The surface this nanobody covers belongs to a RelE/ParE family toxin from Campylobacterales. It spans a short strand, a loop and neighboring helices, where hydrophobic side chains lie among polar and charged ones.

Target sequence: MWSIDFVNQKAVDEFLGIPKNIRSRLTHIFELLKIQGNQLGEPHTKSLQDGFFEIRAKSSEGIARSIYCYQKGKQILILISVVKKKDKLPKSIMQIAKYRLKEFENGNN

Starting nanobody: QVQLVESGGGVVQPGRSLRLSCAASGFTFDIIQMGWYRQAPGKQRELVARILSNGYSKNYADSVKGRFTISRDNSKNTMYLQMNSLKPEDTAVYYCAAIELNTPGNEYDHWGQGTQVTVSS

Predicted structure:
Amino acid sequence: MWSIDFVNQKAVDEFLGIPKNIRSRLTHIFELLKIQGNQLGEPHTKSLQDGFFEIRAKSSEGIARSIYCYQKGKQILILISVVKKKDKLPKSIMQIAKYRLKEFENGNN
Amino acid sequence: QVQLVESGGGVVQPGRSLRLSCAASGFTFDIIQMGWYRQAPGKQRELVARILSNGYSKNYADSVKGRFTISRDNSKNTMYLQMNSLKPEDTAVYYCAAIELNTPGNEYDHWGQGTQVTVSS
């Protein structure tokens, strides 16, 4: 069974800041990920580039997105979560995700 | 039911060390963050240290930075607080706390009953 981990405290704070109704939908997808791991696919997850993946949760209040990657030892690493009420996803999100992953990997050296 | 059981408290002289343990059991969802809090008589409960599920992301209160070290052993579902160079100001009841992945809020869902640490001459 896979584990859910967060890359840093800011990623935890972002996730906990998601409105409760939206966050519970994300948590449901996280439970599917724990069982199926990298075999879980659309419509629950979306493959991005360079080994990054996205999950999305919608409500009338907006859309939350979590960007994650798979790590050794059956680890799912949550890199960033954002909530936008009808706004476009900022294009810098992937840059932040890559930066946080790099810092995480450097801290593990 | 989730249980958090602290151990390792006691009475020590200034400059000595203690190691606190918090054993977690009975959780249904992943614990994404754990922390140590303390409350001295007549004071508000304050954060001492917290650690994420990955074991590497850690935060410390300024008053303990450089003296205390938080860690986790995920194989034992146990969190530790190594407290070095103890001062009388560290005297308090120390509580273990945890947040599960499915928490309904942004506050800690689970707390232990606490362990007393007393630092005195």
């Amino acid at each position: 069974m896979w584990s859910i981990d967060f890359v840093n405290q800011k990623a935890v704070d972002e996730f906990l800041g998601i409105p409760k109704n939206i966050r519970s939908r994300l948590t449901h997808i996280f439970e599917l990920l724990k069982i199926q791991g990298n075999q879980l696919g659309e419509p629950h997850t979306k493959s991005l580039q360079d080994g990054f993946f996205e999950i999305r949760a919608k409500s009338s209040e907006g859309i939350a997105r979590s960007i994650y990657c798979y790590q050794k030892g059956k680890q799912i690493l949550i890199l960033i979560s954002v909530v936008k009420k009808k706004d476009k996803l900022p294009k810098s999100i992937m840059q932040i995700a890559k930066y946080r992953l790099k810092e995480f990997e450097n801290g593990n050296n | 039911q989730v249980q958090l059981v602290e151990s390792g408290g006691g009475v020590v002289q200034p400059g000595r060390s203690l190691r606190l343990s918090c054993a977690a059991s009975g959780f249904t969802f992943d614990i994404i963050q754990m922390g140590w809090y303390r409350q001295a008589p007549g004071k508000q409960r304050e954060l001492v240290a917290r650690i994420l599920s990955n074991g590497y992301s850690k935060n410390y209160a300024d008053s303990v930075k450089g003296r205390f070290t938080i860690s986790r052993d995920n194989s034992k579902n146990t969190m530790y607080l190594q407290m070095n160079s103890l001062k009388p100001e560290d005297t308090a009841v120390y509580y273990c706390a945890a947040i599960e992945l499915n928490t309904p809020g942004n506050e800690y869902d689970h707390w232990g009953q606490g362990t007393q640490v007393t630092v005195s001459s």

Residues are numbered sequentially along each chain, not by an antibody scheme. Every structure and outcome here is computed rather than measured. Each mutant is built on and compared with the reference, the best design so far, and its swaps carry forward only if it becomes the new reference.

## R50A and S57Y

Do R50A and S57Y disrupt the binder's association with the target? Yes, predicted association is severely disrupted. In the binder's CDR2, Arg50 rests against target Gln9, while Ser57 grazes target Val7, Asn8 and Gln9. The mutant cannot be placed reliably, so its contacts offer no explanation.

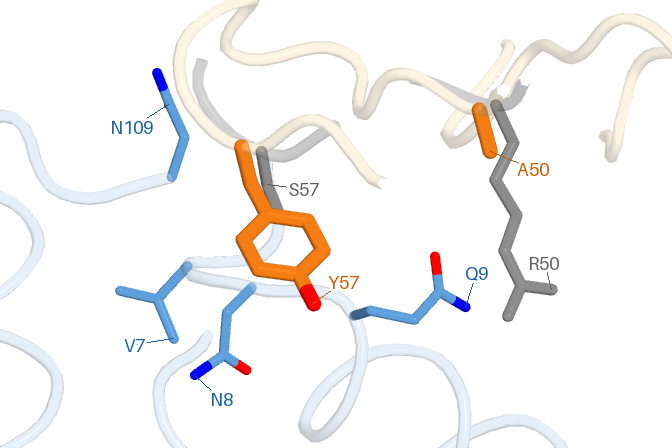
R50A and S57Y, with old side chains gray, new ones orange, and target Val7, Asn8, Gln9 and Asn109 blue. The close-ups each come from a single predicted structure, whose polar contacts are dashed; the text follows the consensus of the predictions, so the two can differ.

## R50G and L101Q

With R50G and L101Q, would the binder hold on more firmly? No, it is predicted to hold far less firmly. Leu101 in CDR3 nestles among target Ile4, Phe6, Phe15, Thr27 and Phe30. Polar glutamine probably suits this greasy patch poorly, but the binder also loses Arg50, and no dependable pose emerges.

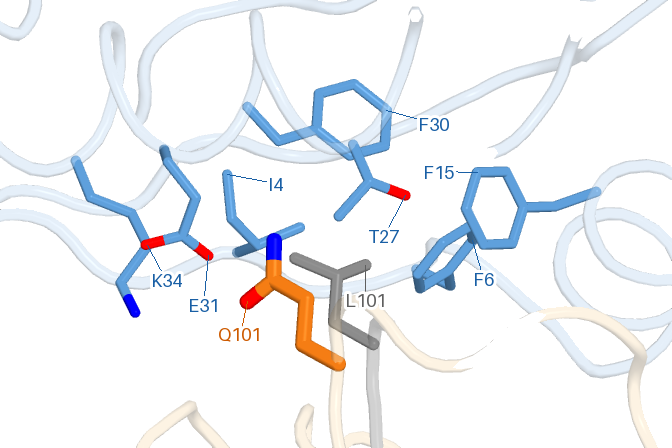
L101Q, laid onto the reference pose, near target Ile4, Phe6, Phe15, Thr27 and Phe30.

## Q33L and T103S

Would the Q33L, T103S mutant be preferred over the reference? No, the reference is predicted to bind better. Gln33 in CDR1 hydrogen-bonds to target Gln9, which leucine only brushes. In CDR3, Ser103 keeps threonine's backbone hydrogen bond to target Arg23, making the lost glutamine bond the likelier cause.

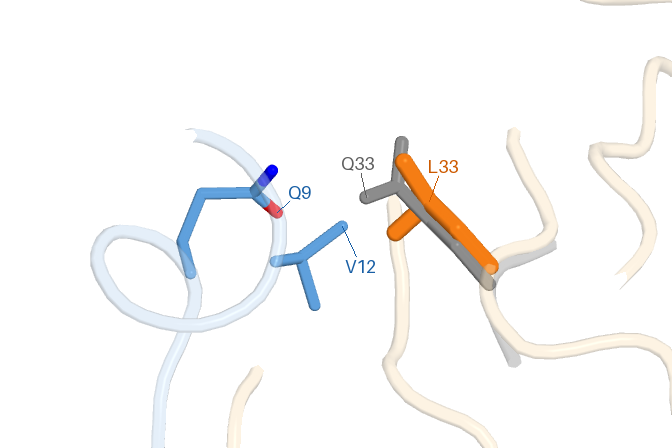
Q33L beside target Gln9 and Val12.

## L52Q and N106L

Do L52Q and N106L disrupt association? Yes, modelled association suffers greatly. Leu52 in CDR2 lies against target Asn8, Gln9 and Val12, whereas Asn106 in CDR3 scarcely reaches target Leu16. Losing nonpolar cover over Val12 may be the cost, though the mutant's placement is uncertain.

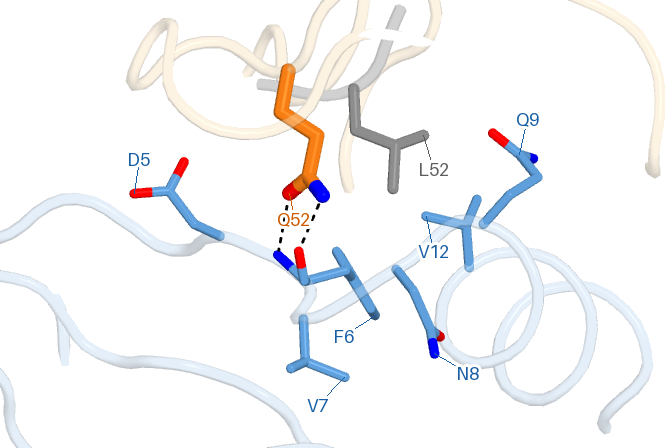
L52Q near target Asn8, Gln9 and Val12.

## Q33L and P104G

Would Q33L and P104G give a firmer hold? No, the computed hold is much weaker. Binder Gln33 bonds to target Gln9, and Pro104 in CDR3 skims target Lys20 and Arg23. Leucine cannot make that bond and glycine may loosen the loop, but there is no trustworthy pose to check.

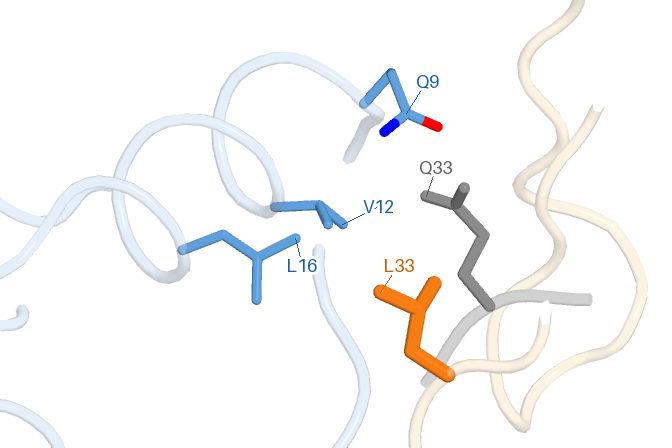
Q33L with target Gln9, Val12 and Leu16.

## S53N and I99Y

Would the S53N, I99Y mutant engage the target better? No, the prediction strongly favors the reference. Ser53 in CDR2 hydrogen-bonds to target Asp5, and Ile99 in CDR3 leans on target Leu16. Both replacements are larger and might crowd the interface, although the mutant's position is unresolved.

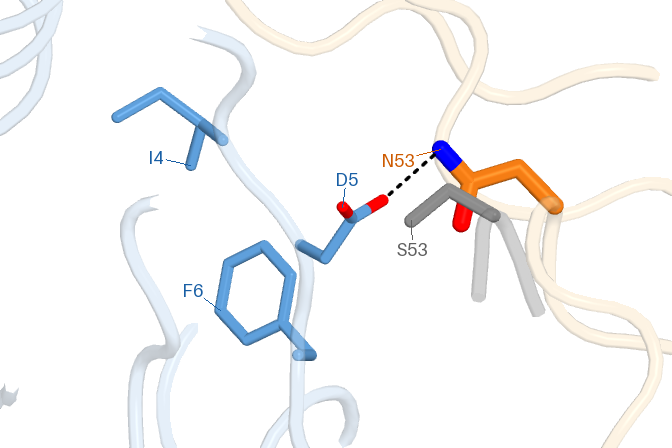
S53N beside target Ile4, Asp5 and Phe6.

## S57T and T103N

Do S57T and T103N disrupt association? No, predicted association is greatly promoted, and this mutant becomes the reference. Binder Thr57 settles against target Asn8, which serine only grazed, perhaps helped by its extra methyl group. Binder Asn103 keeps the backbone bond to target Arg23, and binder Asn54 gains a hydrogen bond to the backbone of target Val7. Neither swap can be credited alone.

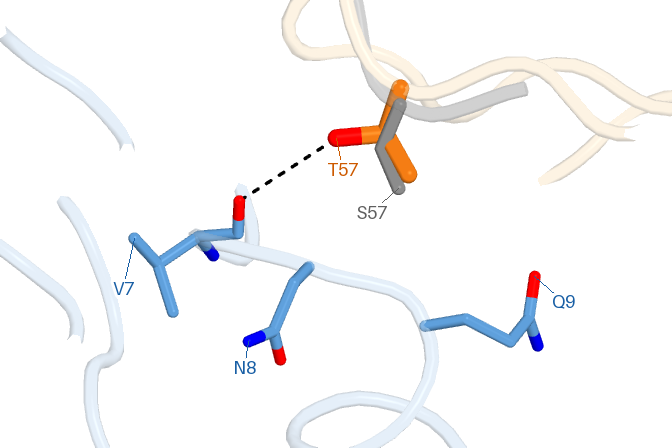
S57T beside target Val7, Asn8 and Gln9.

## R50P and T57V

With R50P and T57V, would the binder hold on more firmly? No, far less firmly, by prediction. Binder Pro50 hardly reaches target Gln9, and Val57 gives up threonine's contact with target Asn8. Contacts also change elsewhere, with binder Leu101 leaving target Ile4. Proline may distort the CDR2 backbone, or threonine's hydroxyl may be missed.

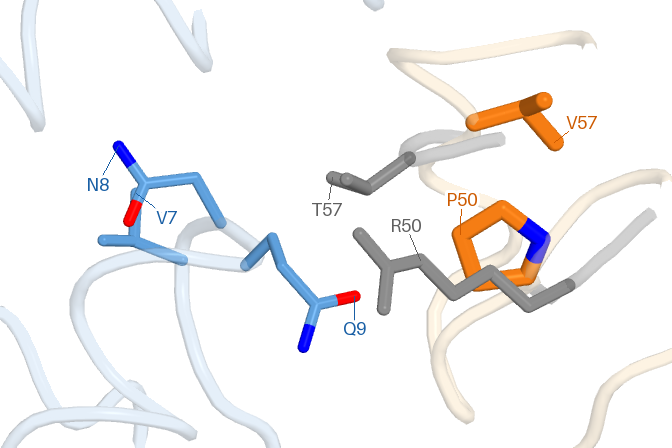
R50P and T57V near target Val7, Asn8 and Gln9.

## T57S and N103S

Would the T57S, N103S mutant be preferred? No, the reference is expected to bind better. The serines preserve the contacts with target Asn8 and Arg23, so these do not explain the result. Elsewhere, binder Arg50 gains a salt bridge to target Asp13, but binder Phe29 leaves target Thr27 and Glu31. Binder Asp30 loses its bond to the backbone of target Ile4 and nears Glu31, which may repel it.

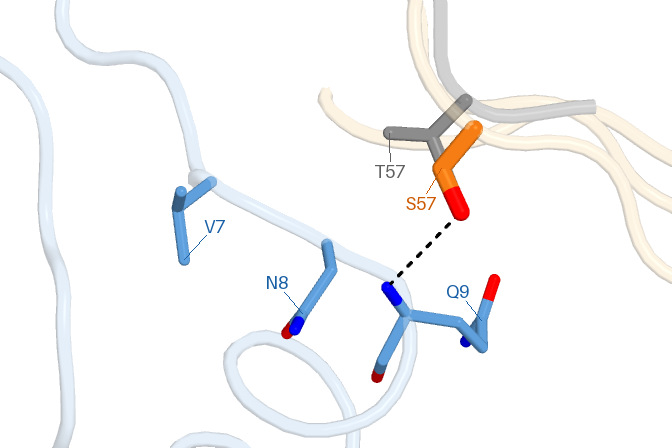
T57S beside target Val7, Asn8 and Gln9.

## R50F and T57S

Do R50F and T57S disrupt association? Yes, computed association is badly disrupted. Binder Arg50 and Thr57 sit against target Gln9 and Asn8, respectively. A rigid ring may substitute poorly for flexible, charged arginine, but no reliable pose shows what happens.

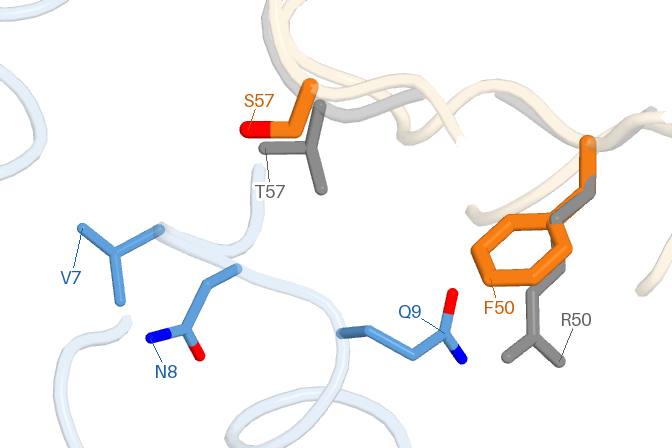
R50F and T57S, laid onto the reference pose, near target Val7, Asn8 and Gln9.

## S53T and N103D

Would S53T and N103D tighten the hold? No, the predicted hold is far looser. Binder Ser53 bonds to target Asp5, and the backbone of binder Asn103 to target Arg23. The added methyl or the new negative charge could upset this arrangement; with the mutant's placement uncertain, the cause stays open.

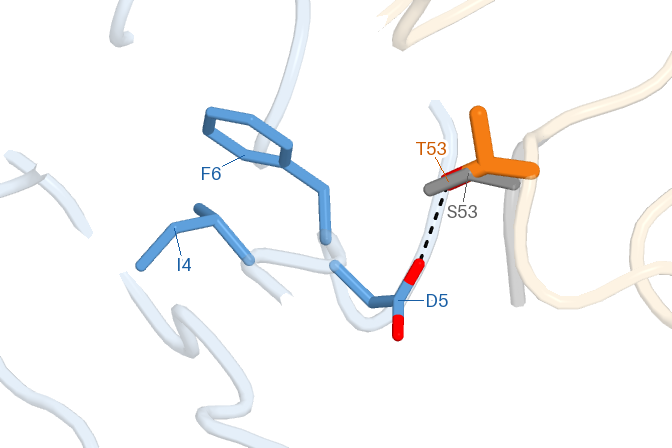
S53T beside target Ile4, Asp5 and Phe6.

## P104G and G105P

Would the P104G, G105P mutant be preferred? No, the reference has far better modelled binding. The backbone bond from binder Pro104 to target Arg23 disappears, while Pro105, like the glycine before it, only skims target Leu16 and Arg23. Moving the proline probably reshapes CDR3. In CDR1, Phe29 and Asp30 also lose contacts.

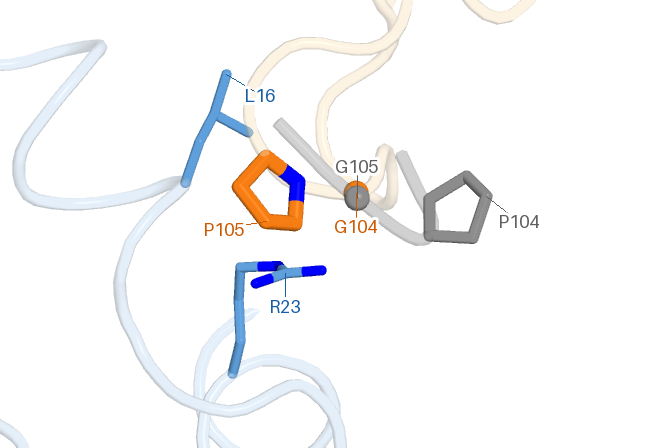
P104G and G105P near target Leu16 and Arg23.

## Q33I and G105S

Do Q33I and G105S disrupt association? Yes, the predicted disruption is large. Binder Ile33 meets target Val12 but forfeits glutamine's hydrogen bond to target Gln9, and binder Ser105 makes no lasting contact. The new hydrophobic contact apparently cannot make up for the losses.

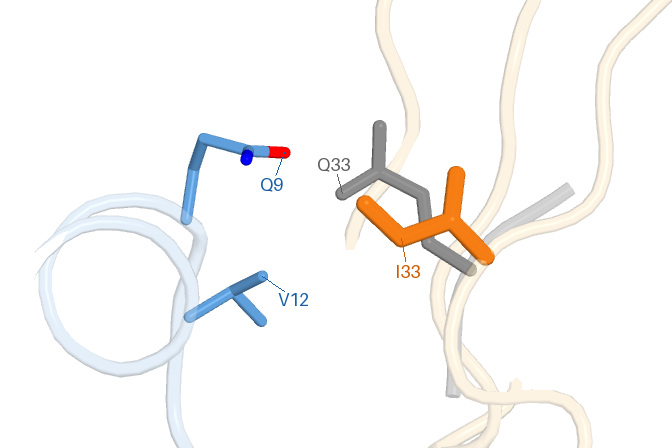
Q33I beside target Gln9 and Val12.

## N54R and Y56V

With N54R and Y56V in CDR2, would the binder hold on more firmly? No, it is expected to hold much less firmly. Binder Arg54 gains a salt bridge to target Asp5 but loses asparagine's bonds to the backbone of target Phe6 and Val7. Binder Val56 retains tyrosine's contact with target Phe104 but not Asn108. A short amide may suit that exposed backbone better than a long, charged side chain.

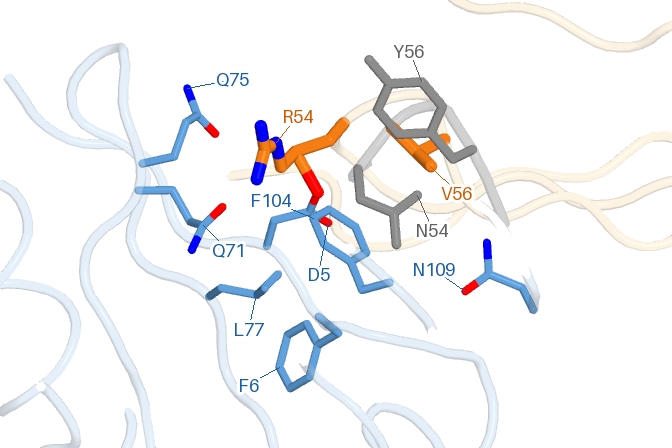
N54R and Y56V near target Asp5, Phe6, Gln75 and Phe104.

## R50Y and S53D

Would the R50Y, S53D mutant engage the target better? No, the reference is predicted to bind far better. The binder shifts: Tyr50 and Asp53 hydrogen-bond to target Gln95 and Tyr99, replacing contacts with target Gln9 and Asp5. Repulsion between the new aspartate and Asp5 may contribute to the move.

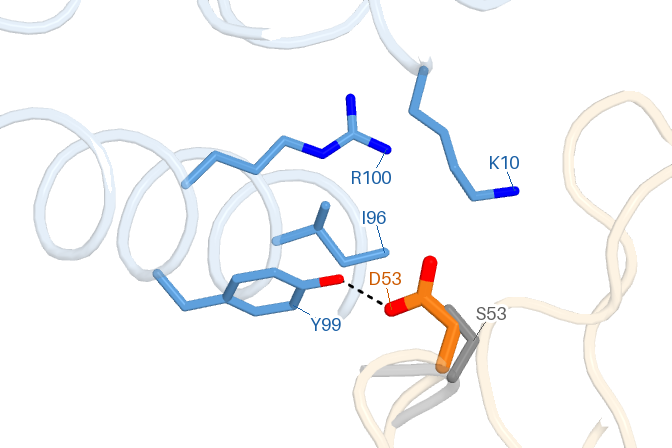
S53D, with the old binder laid onto the new pose, near target Lys10, Ile96, Tyr99 and Arg100.

## R50Q and N103I

Do R50Q and N103I disrupt association? Yes, computed association falls sharply. Binder Arg50 and Asn103 contact target Gln9 and Arg23 in the reference, but the mutant has no convincing pose. The recurring losses when Arg50 is replaced suggest it matters, though a second swap always accompanies it.

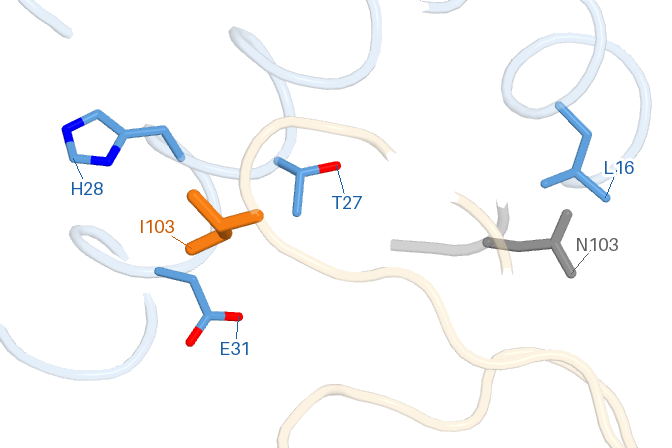
N103I, laid onto the reference pose, near target Leu16, Thr27, His28 and Glu31.

## N54V and N102Y

Would N54V and N102Y give a firmer hold? No, the modelled hold is far weaker. Valine's side chain cannot reproduce the bonds from binder Asn54 to the backbone of target Phe6 and Val7. Tyrosine adds bulk where Asn102 in CDR3 meets target Thr27. Either could be responsible, and the mutant cannot be positioned with confidence.

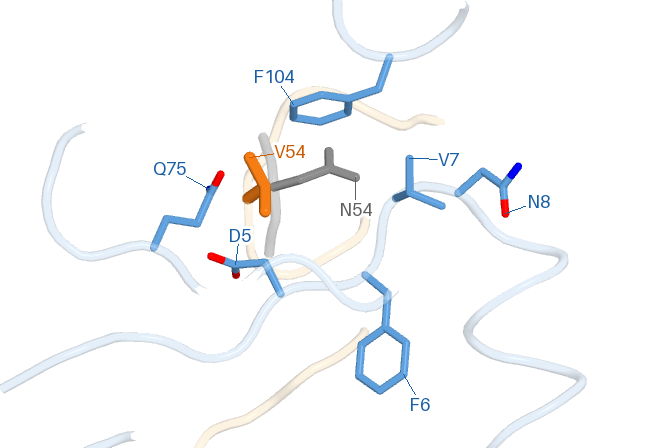
N54V near target Asp5, Phe6, Val7 and Phe104.

## F29S and D30S

Would the F29S, D30S mutant be preferred? Yes, it is predicted to bind better and becomes the reference. In CDR1, Phe29 rests on target Thr27 and Glu31, whereas Ser29 only brushes Glu31. Binder Ser30 hydrogen-bonds to target Lys34, replacing aspartate's salt bridge there and its bond to the backbone of target Ile4. Binder Asn54 also loses its bond to target Val7. These contacts do not explain the gain, though removing a negative charge near Glu31 might help.

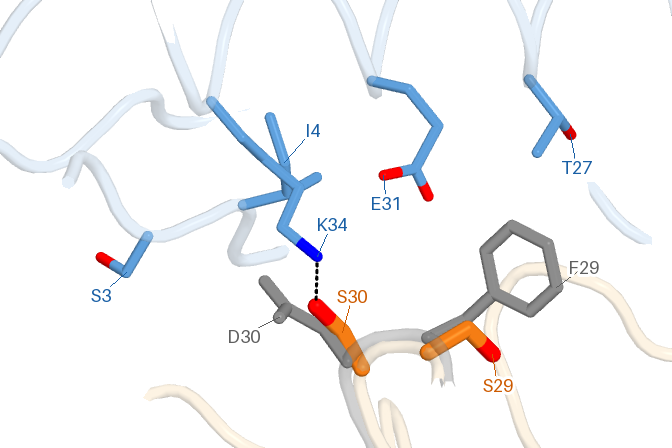
F29S and D30S near target Ile4, Thr27, Glu31 and Lys34.

## What this target wants

The best design carries F29S, D30S, S57T and T103N, and its predicted binding is far better than that of the starting nanobody.

Final sequence: QVQLVESGGGVVQPGRSLRLSCAASGFTSSIIQMGWYRQAPGKQRELVARILSNGYTKNYADSVKGRFTISRDNSKNTMYLQMNSLKPEDTAVYYCAAIELNNPGNEYDHWGQGTQVTVSS

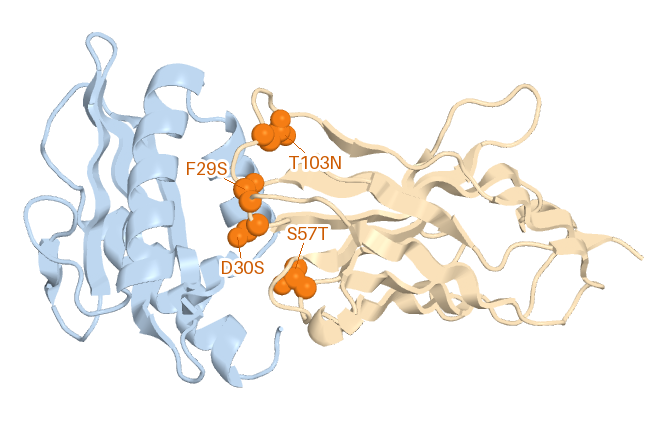
The final complex, with the target pale blue, the binder pale orange and side chains that differ from the start as orange spheres.

The predictions favor hydrophobic side chains over the target's nonpolar surface. Binder Leu101 sits in the patch around target Phe6, Phe15 and Phe30, while binder Ile32, Leu52 and Ile99 cover target Phe6, Val12 and Leu16, respectively.

Around these, they favor neutral hydrogen-bonding groups: binder Gln33 for target Gln9, Ser53 for target Asp5, and Asn54 for the backbone of target Phe6. Binder Arg50 stays against target Gln9 and Tyr56 against target Phe104, while CDR3 presents its backbone to target Arg23. The binder's Thr57 with Asn103, and its small serines at 29 and 30, are favored as pairs.

The predictions disfavor replacing binder Arg50, making Leu52 or Leu101 polar, making Gln33 or Asn54 hydrophobic, enlarging Ser53, or altering Pro104 and Gly105. Because every mutant carries paired swaps, each of these single-position preferences remains an inference.